The target is a MoaD/ThiS family protein from Chloroflexota.

Target sequence: MATVRIPSPLRRYTNGQSKVESSGASVNEIIESLEAQYPGVKARLCDDSGQIKRYVNVFVNDEEIRTLQGGDTPVGDKDEVSIIPAMAGGQS

Starting nanobody (VHH), numbered sequentially along the chain: EVQVVESGGGLVQPGGSLRLSCAASGFTFSFSSVIIGWYRQAPGNQHERVAIIDEDGLTIYPDSVKGRFTISRDNAKNTGYLQMNSLKSEDTAVYYCATMNADAPLDGVDYWGQGTQVTVSS

Modelled complex:
């Protein structure tokens, strides 16, 4: 299983945990397995079509998945998946 | 009102070092809850994220700066830092500090400074 780092706003869904284990061969599968373990978490990460929301960045290790295969990005058992709010979309 | 102000930019030779500061004020929440990111933009390019430090101290760096740049924070001073070592001409850009309340919803407002110029030239 991969380690998933949970951002503060979602920790109410993961019993306060900042790191949890999740199974899946891709980021999409990791998110589905998270939802199965922690109901309600997927709705905070994905829109109704199942796409990851634009204000959510997902990293596999240190690589942001939008520069890879997006939700289809492969995830191995030794990988770390980090979920972090996106900052680059805001106006300044 | 929230203000974010970068400082510490300048002209340096290749191989040199700079330390950028990100002074923040006017938050209605503790700075310990702030996620800090450093971004840079060269002419003709989009913003590139060069470092993030979250409220738990998790740091993320792209390969282009990993090992050379270090993000840190001093919550007592409401300040973030970016230590830039072994600077290359490719690091020339305007560097922006971005901040966000980690305890807000994921679509919360982020606050950016106006940027500080870093120029690496011989």
């Amino acid at each position: 299983m991969a380690t998933v780092r949970i951002p503060s706003p979602l920790r109410r869904y993961t019993n306060g945990q900042s790191k949890v284990e999740s199974s899946g061969a891709s980021v999409n599968e990791i998110i589905e397995s998270l939802e199965a373990q922690y109901p309600g978490v997927k709705a905070r990460l994905c829109d109704d079509s199942g796409q990851i929301k634009r204000y959510v960045n997902v990293f596999v290790n240190d690589e942001e998945i939008r520069t890879l295969q997006g939700g289809d990005t492969p995830v191995g058992d030794k990988d770390e998946v980090s979920i972090i709010p996106a900052m680059a979309g805001g106006q300044s | 009102e929230v203000q974010v102000v970068e400082s510490g930019g300048g002209l340096v030779q290749p191989g040199g070092s700079l330390r950028l500061s990100c002074a923040a004020s006017g938050f209605t929440f503790s700075f310990s809850s702030v996620i800090i990111g450093w971004y840079r933009q060269a002419p003709g390019n989009q913003h590139e994220r060069v470092a993030i430090i979250d409220e738990d101290g998790l740091t993320i760096y792209p390969d282009s700066v990993k090992g050379r740049f270090t993000i840190s924070r001093d919550n007592a001073k409401n300040t973030g830092y970016l230590q830039m070592n072994s600077l290359k001409s490719e690091d020339t850009a305007v560097y922006y500090c971005a901040t966000m309340n980690a305890d807000a919803p994921l679509d919360g407002v982020d606050y950016w400074g106006q940027g500080t110029q870093v120029t690496v030239s011989s």

Every structure and binding outcome here comes from computed predictions, not from measurement.

With G to L at position 37 and D to L at position 56, does the binder become less sticky toward the target? Yes, it is predicted to be far less sticky. In the starting binder, G37 in CDR1 only grazes target M87, while D56 in CDR2 forms a salt bridge with target R11. The variant has no reliable modelled pose, so neither edit can be singled out. The starting design remains the parent, the best design so far, on which the next variant is built.

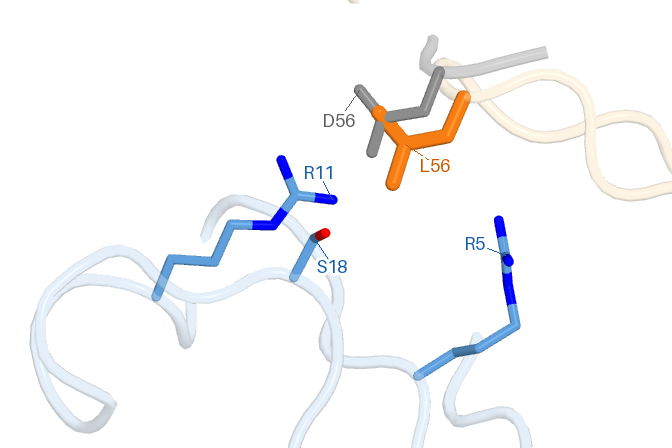
D to L at position 56 is shown with the old side chain in gray, the new one in orange and target R5, R11 and S18 in blue. These views use one predicted model apiece and draw its polar contacts as dashes; only those that persist from model to model count as bonds in the text.

Do T to S at position 28 and D to W at position 107 weaken the interaction? Yes, the predicted interaction weakens. Binder T28 has no lasting contact with the target, whereas D107 in CDR3 rests against target Y55. The bulky tryptophan is therefore the likelier cause, although the variant cannot be placed with confidence. Both edits are dropped.

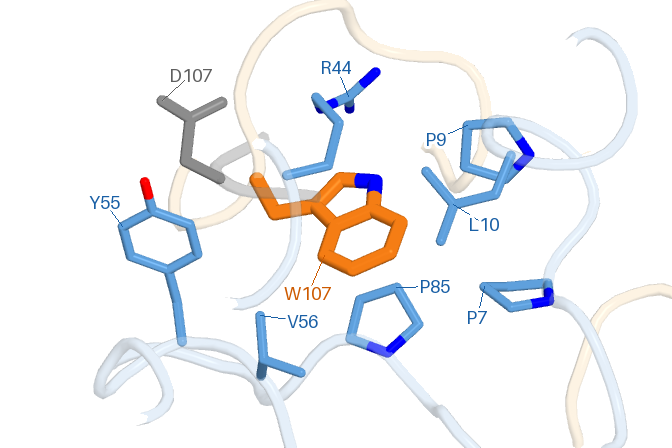
D to W at position 107 is shown with target residues including P9, R44 and Y55.

Is a variant with D to G at position 56 and L to I at position 58 at least as good as the parent? No, its predicted binding falls far short. Glycine cannot form the salt bridge to target R11, and isoleucine reshapes the side chain that lies against target R5. No dependable pose emerges to show which matters, and the parent stays.

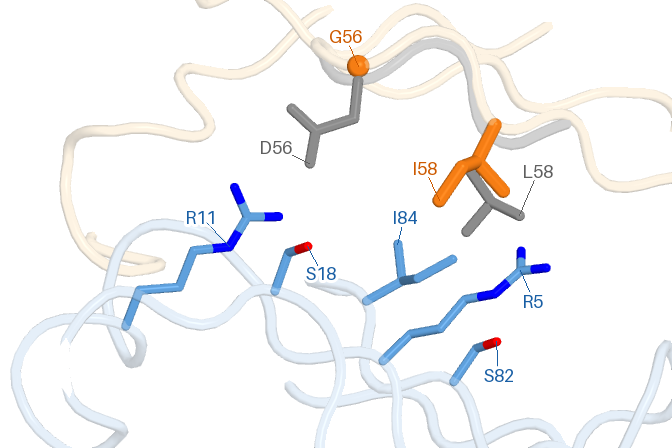
L to I at position 58 and D to G at position 56 are laid onto the parent's pose, beside target R5, R11, S18, S82 and I84.

Do I to V at position 35 and L to Y at position 106 make the binder stickier? No, it is predicted to be much less sticky. In the parent, I35 touches target P85 and M87, and L106 in CDR3 nestles among target P7, P9, L10, Y55, V56 and P85. That largely hydrophobic pocket may suit leucine better than a larger ring with a hydroxyl, but the variant's pose is uncertain and valine could contribute. Neither edit is kept.

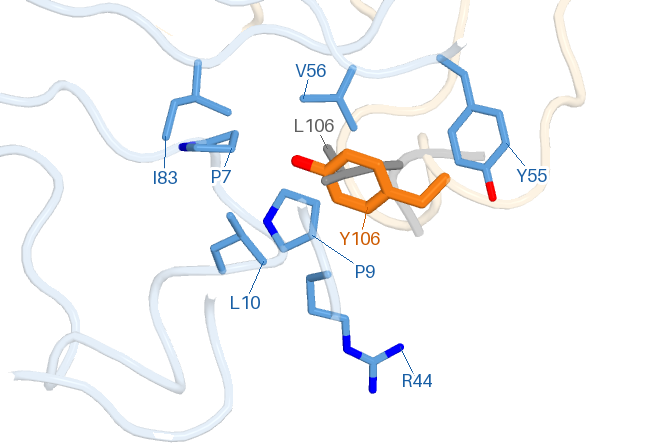
L to Y at position 106 is shown with target residues including P7, P9, L10, Y55 and V56.

What do G to Y at position 37 and D to F at position 110 do to the strength of the complex? They are predicted to strengthen it. Where glycine offered almost nothing, Y37 lies against target I84 and hydrogen bonds to the backbone of target P85. Binder D110 touched only target M87, while F110 covers P85, A86 and M87. Binder I52 also gains contact with target F59 and I84, though binder I35 and M100 let go of M87. The rings probably cover this nonpolar stretch more fully, and both enter the new parent with the credit undivided.

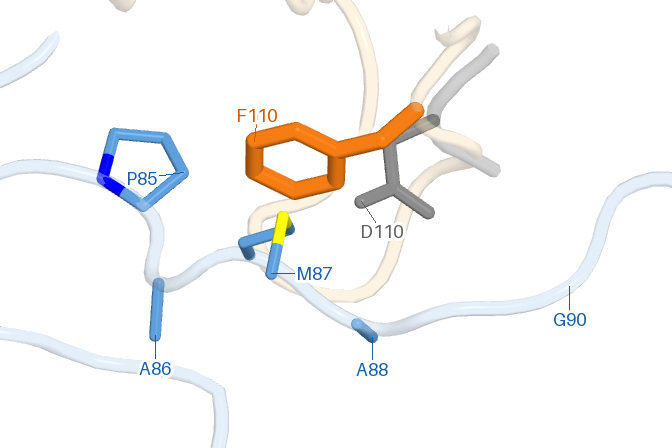
D to F at position 110 is shown with target P85, A86, M87, A88 and G90.

With Y to L at position 61 and Y to D at position 111, does the binder become less sticky? Yes, it is computed to be less sticky. Binder position 61 only brushes target D62 with either side chain, and position 111 has no steady contact before or after. The contacts do not explain the loss, and both tyrosines stay.

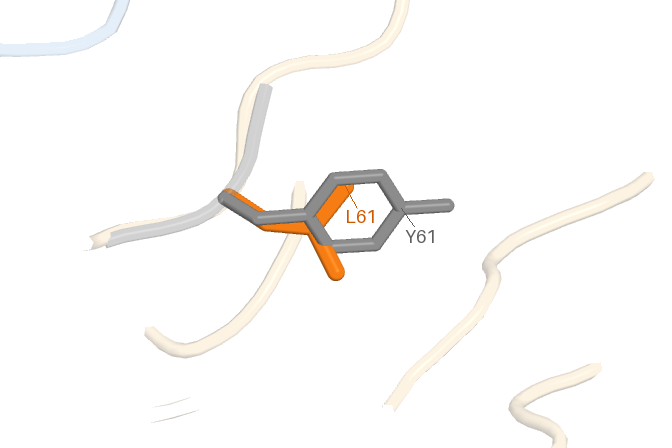
Y to L at position 61 is shown, with no target residue near enough to draw.

Do E to D at position 55 and D to L at position 56 weaken the interaction? No, the predicted interaction is essentially unaffected. The shorter D55 keeps the salt bridge to target R11 but loses the hydrogen bond to target S8, which binder D103 picks up. L56 gives up its salt bridge and merely skims target R11 and S18. One acidic partner for R11 appears sufficient here, but with no gain the parent is unchanged.

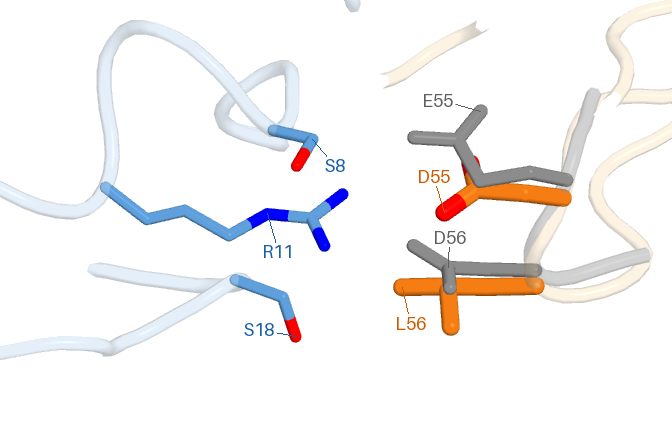
E to D at position 55 and D to L at position 56 are shown with target S8, R11 and S18.

Does a variant with L to V at position 106 and Y to V at position 111 clear the bar set by the parent? No, it falls far short in predicted binding. It has no trustworthy pose, but valine may be too short for the pocket that L106 fills around target P7, L10 and V56. Binder Y111 makes no steady contact, yet it was also replaced in an earlier weakened variant and may matter indirectly. Both edits are discarded.

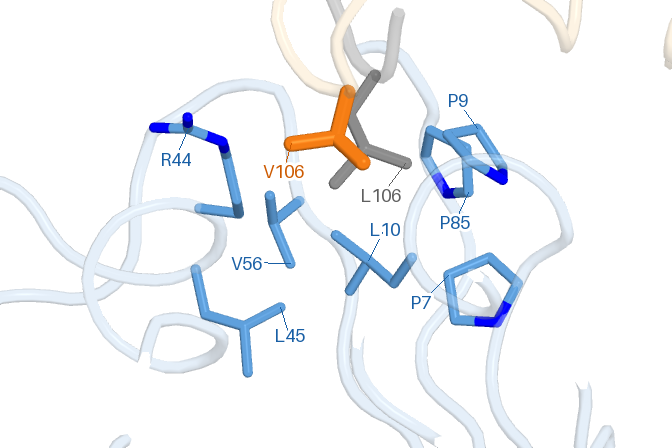
L to V at position 106 is shown with target residues including P7, P9, L10, V56 and P85.

Do L to Y at position 58 and I to H at position 60 make the binder stickier? No, it is modelled as less sticky. Y58 still meets target R5 and H60 still meets target F59 and I84, while binder F110 loses target P85. Histidine may be a poorer match for that hydrophobic patch, though such similar contacts leave the cause open. The parent stands.

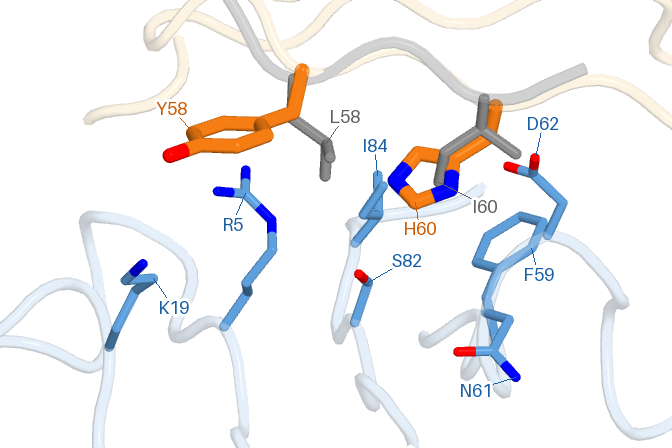
I to H at position 60 and L to Y at position 58 are shown with target residues including R5, F59 and I84.

What do Y to H at position 37 and E to D at position 55 do to the strength of the complex? They weaken it greatly in the prediction. H37 preserves the hydrogen bond to the backbone of target P85 but no longer touches I84. D55 loses the salt bridge to target R11 and only grazes S8. Aspartate at 55 was tolerated earlier, which casts suspicion on histidine, but it kept its salt bridge then, so either edit may contribute. Neither is carried forward.

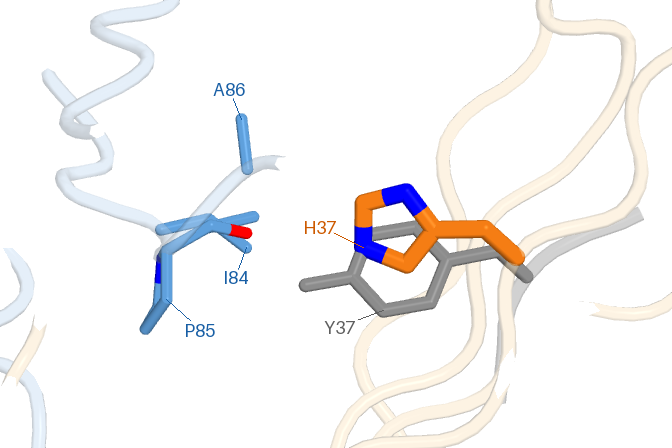
Y to H at position 37 is shown with target I84, P85 and A86.

With L to Y at position 106 and Y to T at position 111, does the binder become less sticky? Yes, it is expected to be far less sticky. The parent's L106 sits in the pocket by target P9 and Y55, and tyrosine there again comes with no reliable pose. The repeat with a different companion edit suggests a poor fit, although losing binder Y111 may add to the harm. The parent is retained.

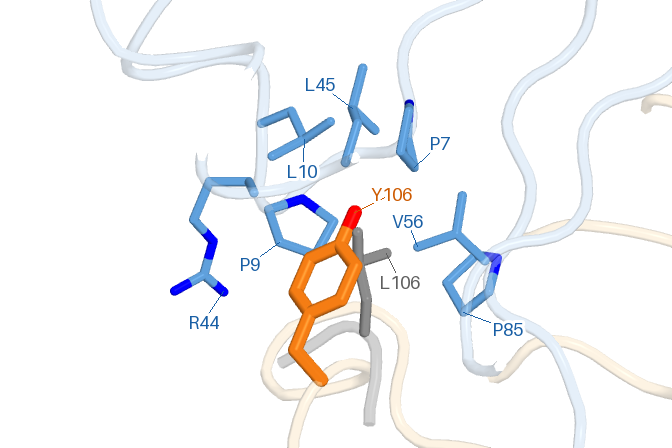
L to Y at position 106 is shown with target residues including P7, P9, L10, L45 and V56.

Do Y to I at position 37 and I to L at position 52 weaken the interaction? Yes, the computed interaction weakens sharply. Isoleucine cannot supply the hydrogen bond from Y37 to the backbone of target P85, and leucine alters the shape that I52 presents to target F59 and I84. Either could matter, and the variant's placement is too uncertain to tell. Both edits are dropped.

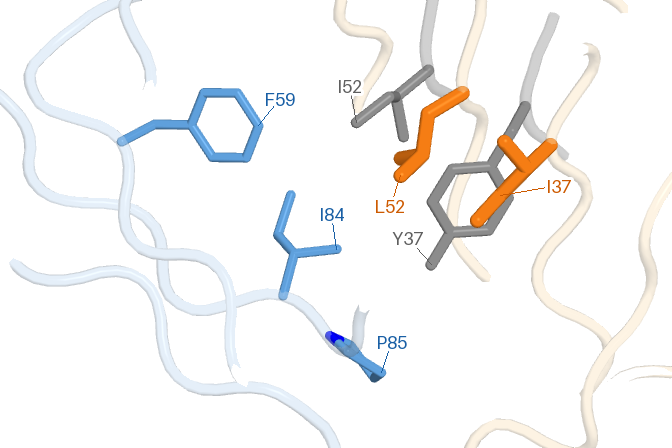
I to L at position 52 and Y to I at position 37 are shown with target F59, I84 and P85.

Is a variant with L to S at position 58 and F to A at position 110 at least a match for the parent? No, its predicted binding falls short. S58 trades packing against target R5 for a hydrogen bond to it. A110 keeps target M87 but loses P85 and A86, while binder Y37 gains contact with M87. The new contacts seem not to repay the lost nonpolar surface, and the parent stays.

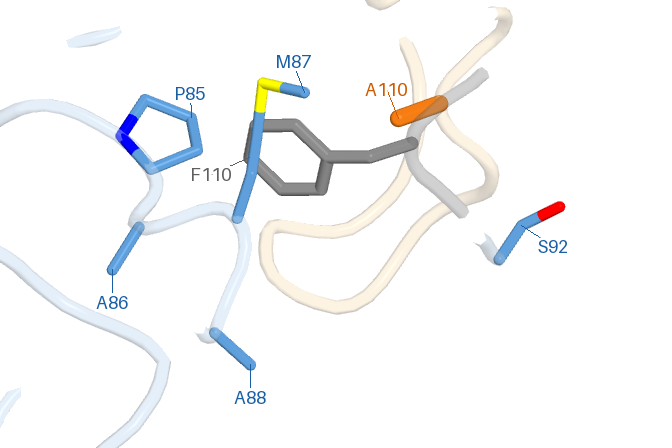
F to A at position 110 is shown with target P85, A86, M87, A88 and S92.

Do I to N at position 60 and F to L at position 110 make the binder stickier? No, it is predicted to be far less sticky. Short, polar asparagine is plausibly a poor substitute for I60 against target F59 and I84, and leucine lacks the ring that spans target P85 to M87. Without a credible pose these remain inferences. Neither edit is kept.

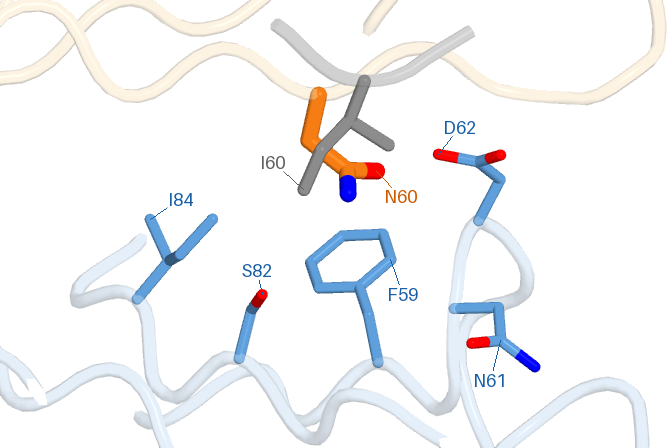
I to N at position 60 is shown with target F59, N61, D62, S82 and I84.

What do I to K at position 60 and L to H at position 106 do to the strength of the complex? They are predicted to weaken it severely. K60 keeps the contacts with target F59 and I84, adding a hydrogen bond to the backbone of N61 and a salt bridge with D62. H106, however, leaves the pocket and only brushes target Y55. The binder shifts, and its Y37, Y39 and D107 lose target I84, M87 and Y55 respectively, while its E55 and P105 settle against target S8 and P9. The vacated pocket is the likelier cause, and the parent is unchanged.

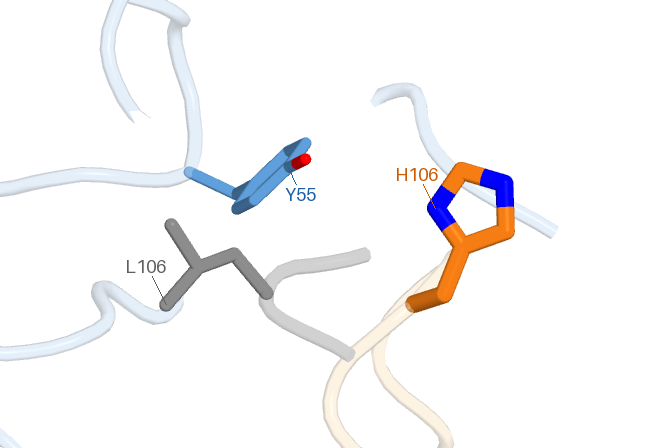
L to H at position 106 is shown with target Y55, with the parent laid onto the new pose.

With I to K at position 60 and F to Y at position 110, does the binder become less sticky? No, it is predicted to become stickier. K60 again lies along target F59 and I84 and reaches the N61 backbone and D62, as suits a hydrocarbon chain with a charged tip. Y110 no longer packs against target P85, but covers A86 and M87 and hydrogen bonds to their backbone. Among other adjustments, binder R49 exchanges contact with target F59 for a salt bridge with E64, and binder Y37 loses target I84. Adding polar bonds to nonpolar contact may explain the gain, and both edits pass into the new parent.

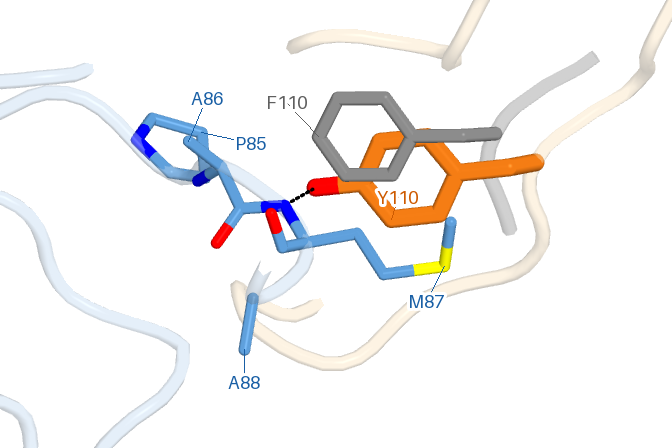
F to Y at position 110 is shown with target P85, A86, M87 and A88.

Do D to L at position 56 and M to K at position 100 weaken the interaction? No, the predicted interaction tightens. L56 surrenders the salt bridge to target R11 and hardly touches R11 or S18, while K100 rests on target P85 as methionine did. Binder K60 gains a hydrogen bond to target S82, and binder D103 replaces E55 in bonding to target S8. Binder K66 swaps a backbone hydrogen bond with target D62 for packing. The edited residues' own contacts do not explain the gain, which may be indirect. Both edits are kept.

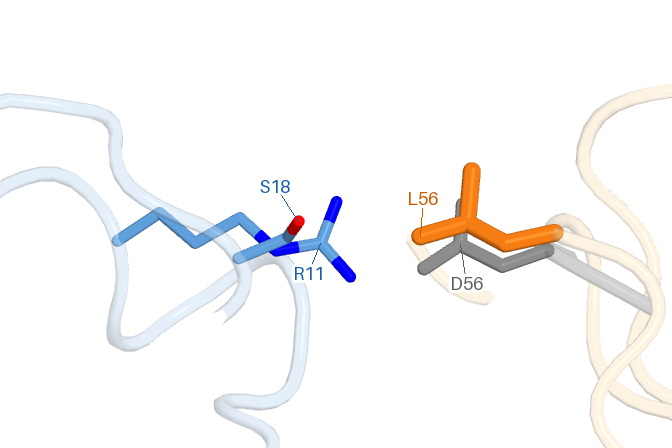
D to L at position 56 is shown with target R11 and S18.

This variant is the best overall and is predicted to bind far better than the starting design. It differs from the start by Y37, L56, K60, K100 and Y110.

Final sequence: EVQVVESGGGLVQPGGSLRLSCAASGFTFSFSSVIIYWYRQAPGNQHERVAIIDELGLTKYPDSVKGRFTISRDNAKNTGYLQMNSLKSEDTAVYYCATKNADAPLDGVYYWGQGTQVTVSS

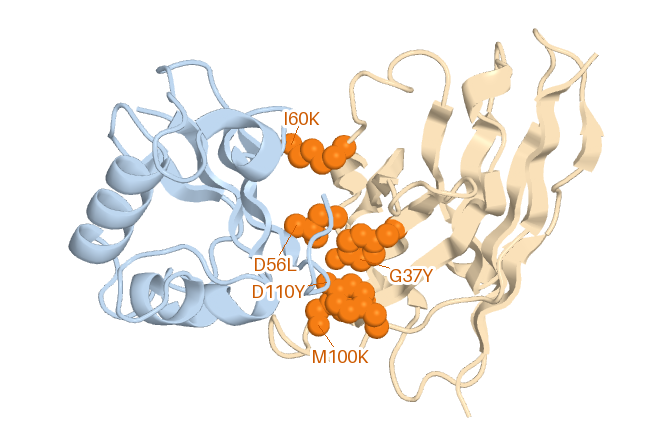
The whole final complex is shown with the target in pale blue, the binder in pale orange and the side chains that differ from the start as orange spheres.

The predictions favor a binder that covers this target's nonpolar patches and adds polar bonds at their edges, though the paired edits make each single preference an inference. The most consistent is leucine at binder position 106, in the pocket formed by target P7, P9, L10, Y55 and P85. Tyrosines at binder positions 37 and 110 suit the target stretch from P85 to M87, where they bond to the backbone. Over target F59 and I84, the favored residues are isoleucine at 52 and lysine at 60, which both packs and reaches polar groups. An acid at 55 pairs with target R11, so a second at 56 appears dispensable, while binder L58 rests on target R5 and binder K66 pairs with target D62.

The predictions disfavor variants carrying tyrosine, valine or histidine at 106, leucine, isoleucine or histidine at 37, asparagine or histidine at 60, and alanine or leucine at 110. They also favor leaving binder L58 and Y111 alone, since every variant that replaces either is predicted to bind more weakly.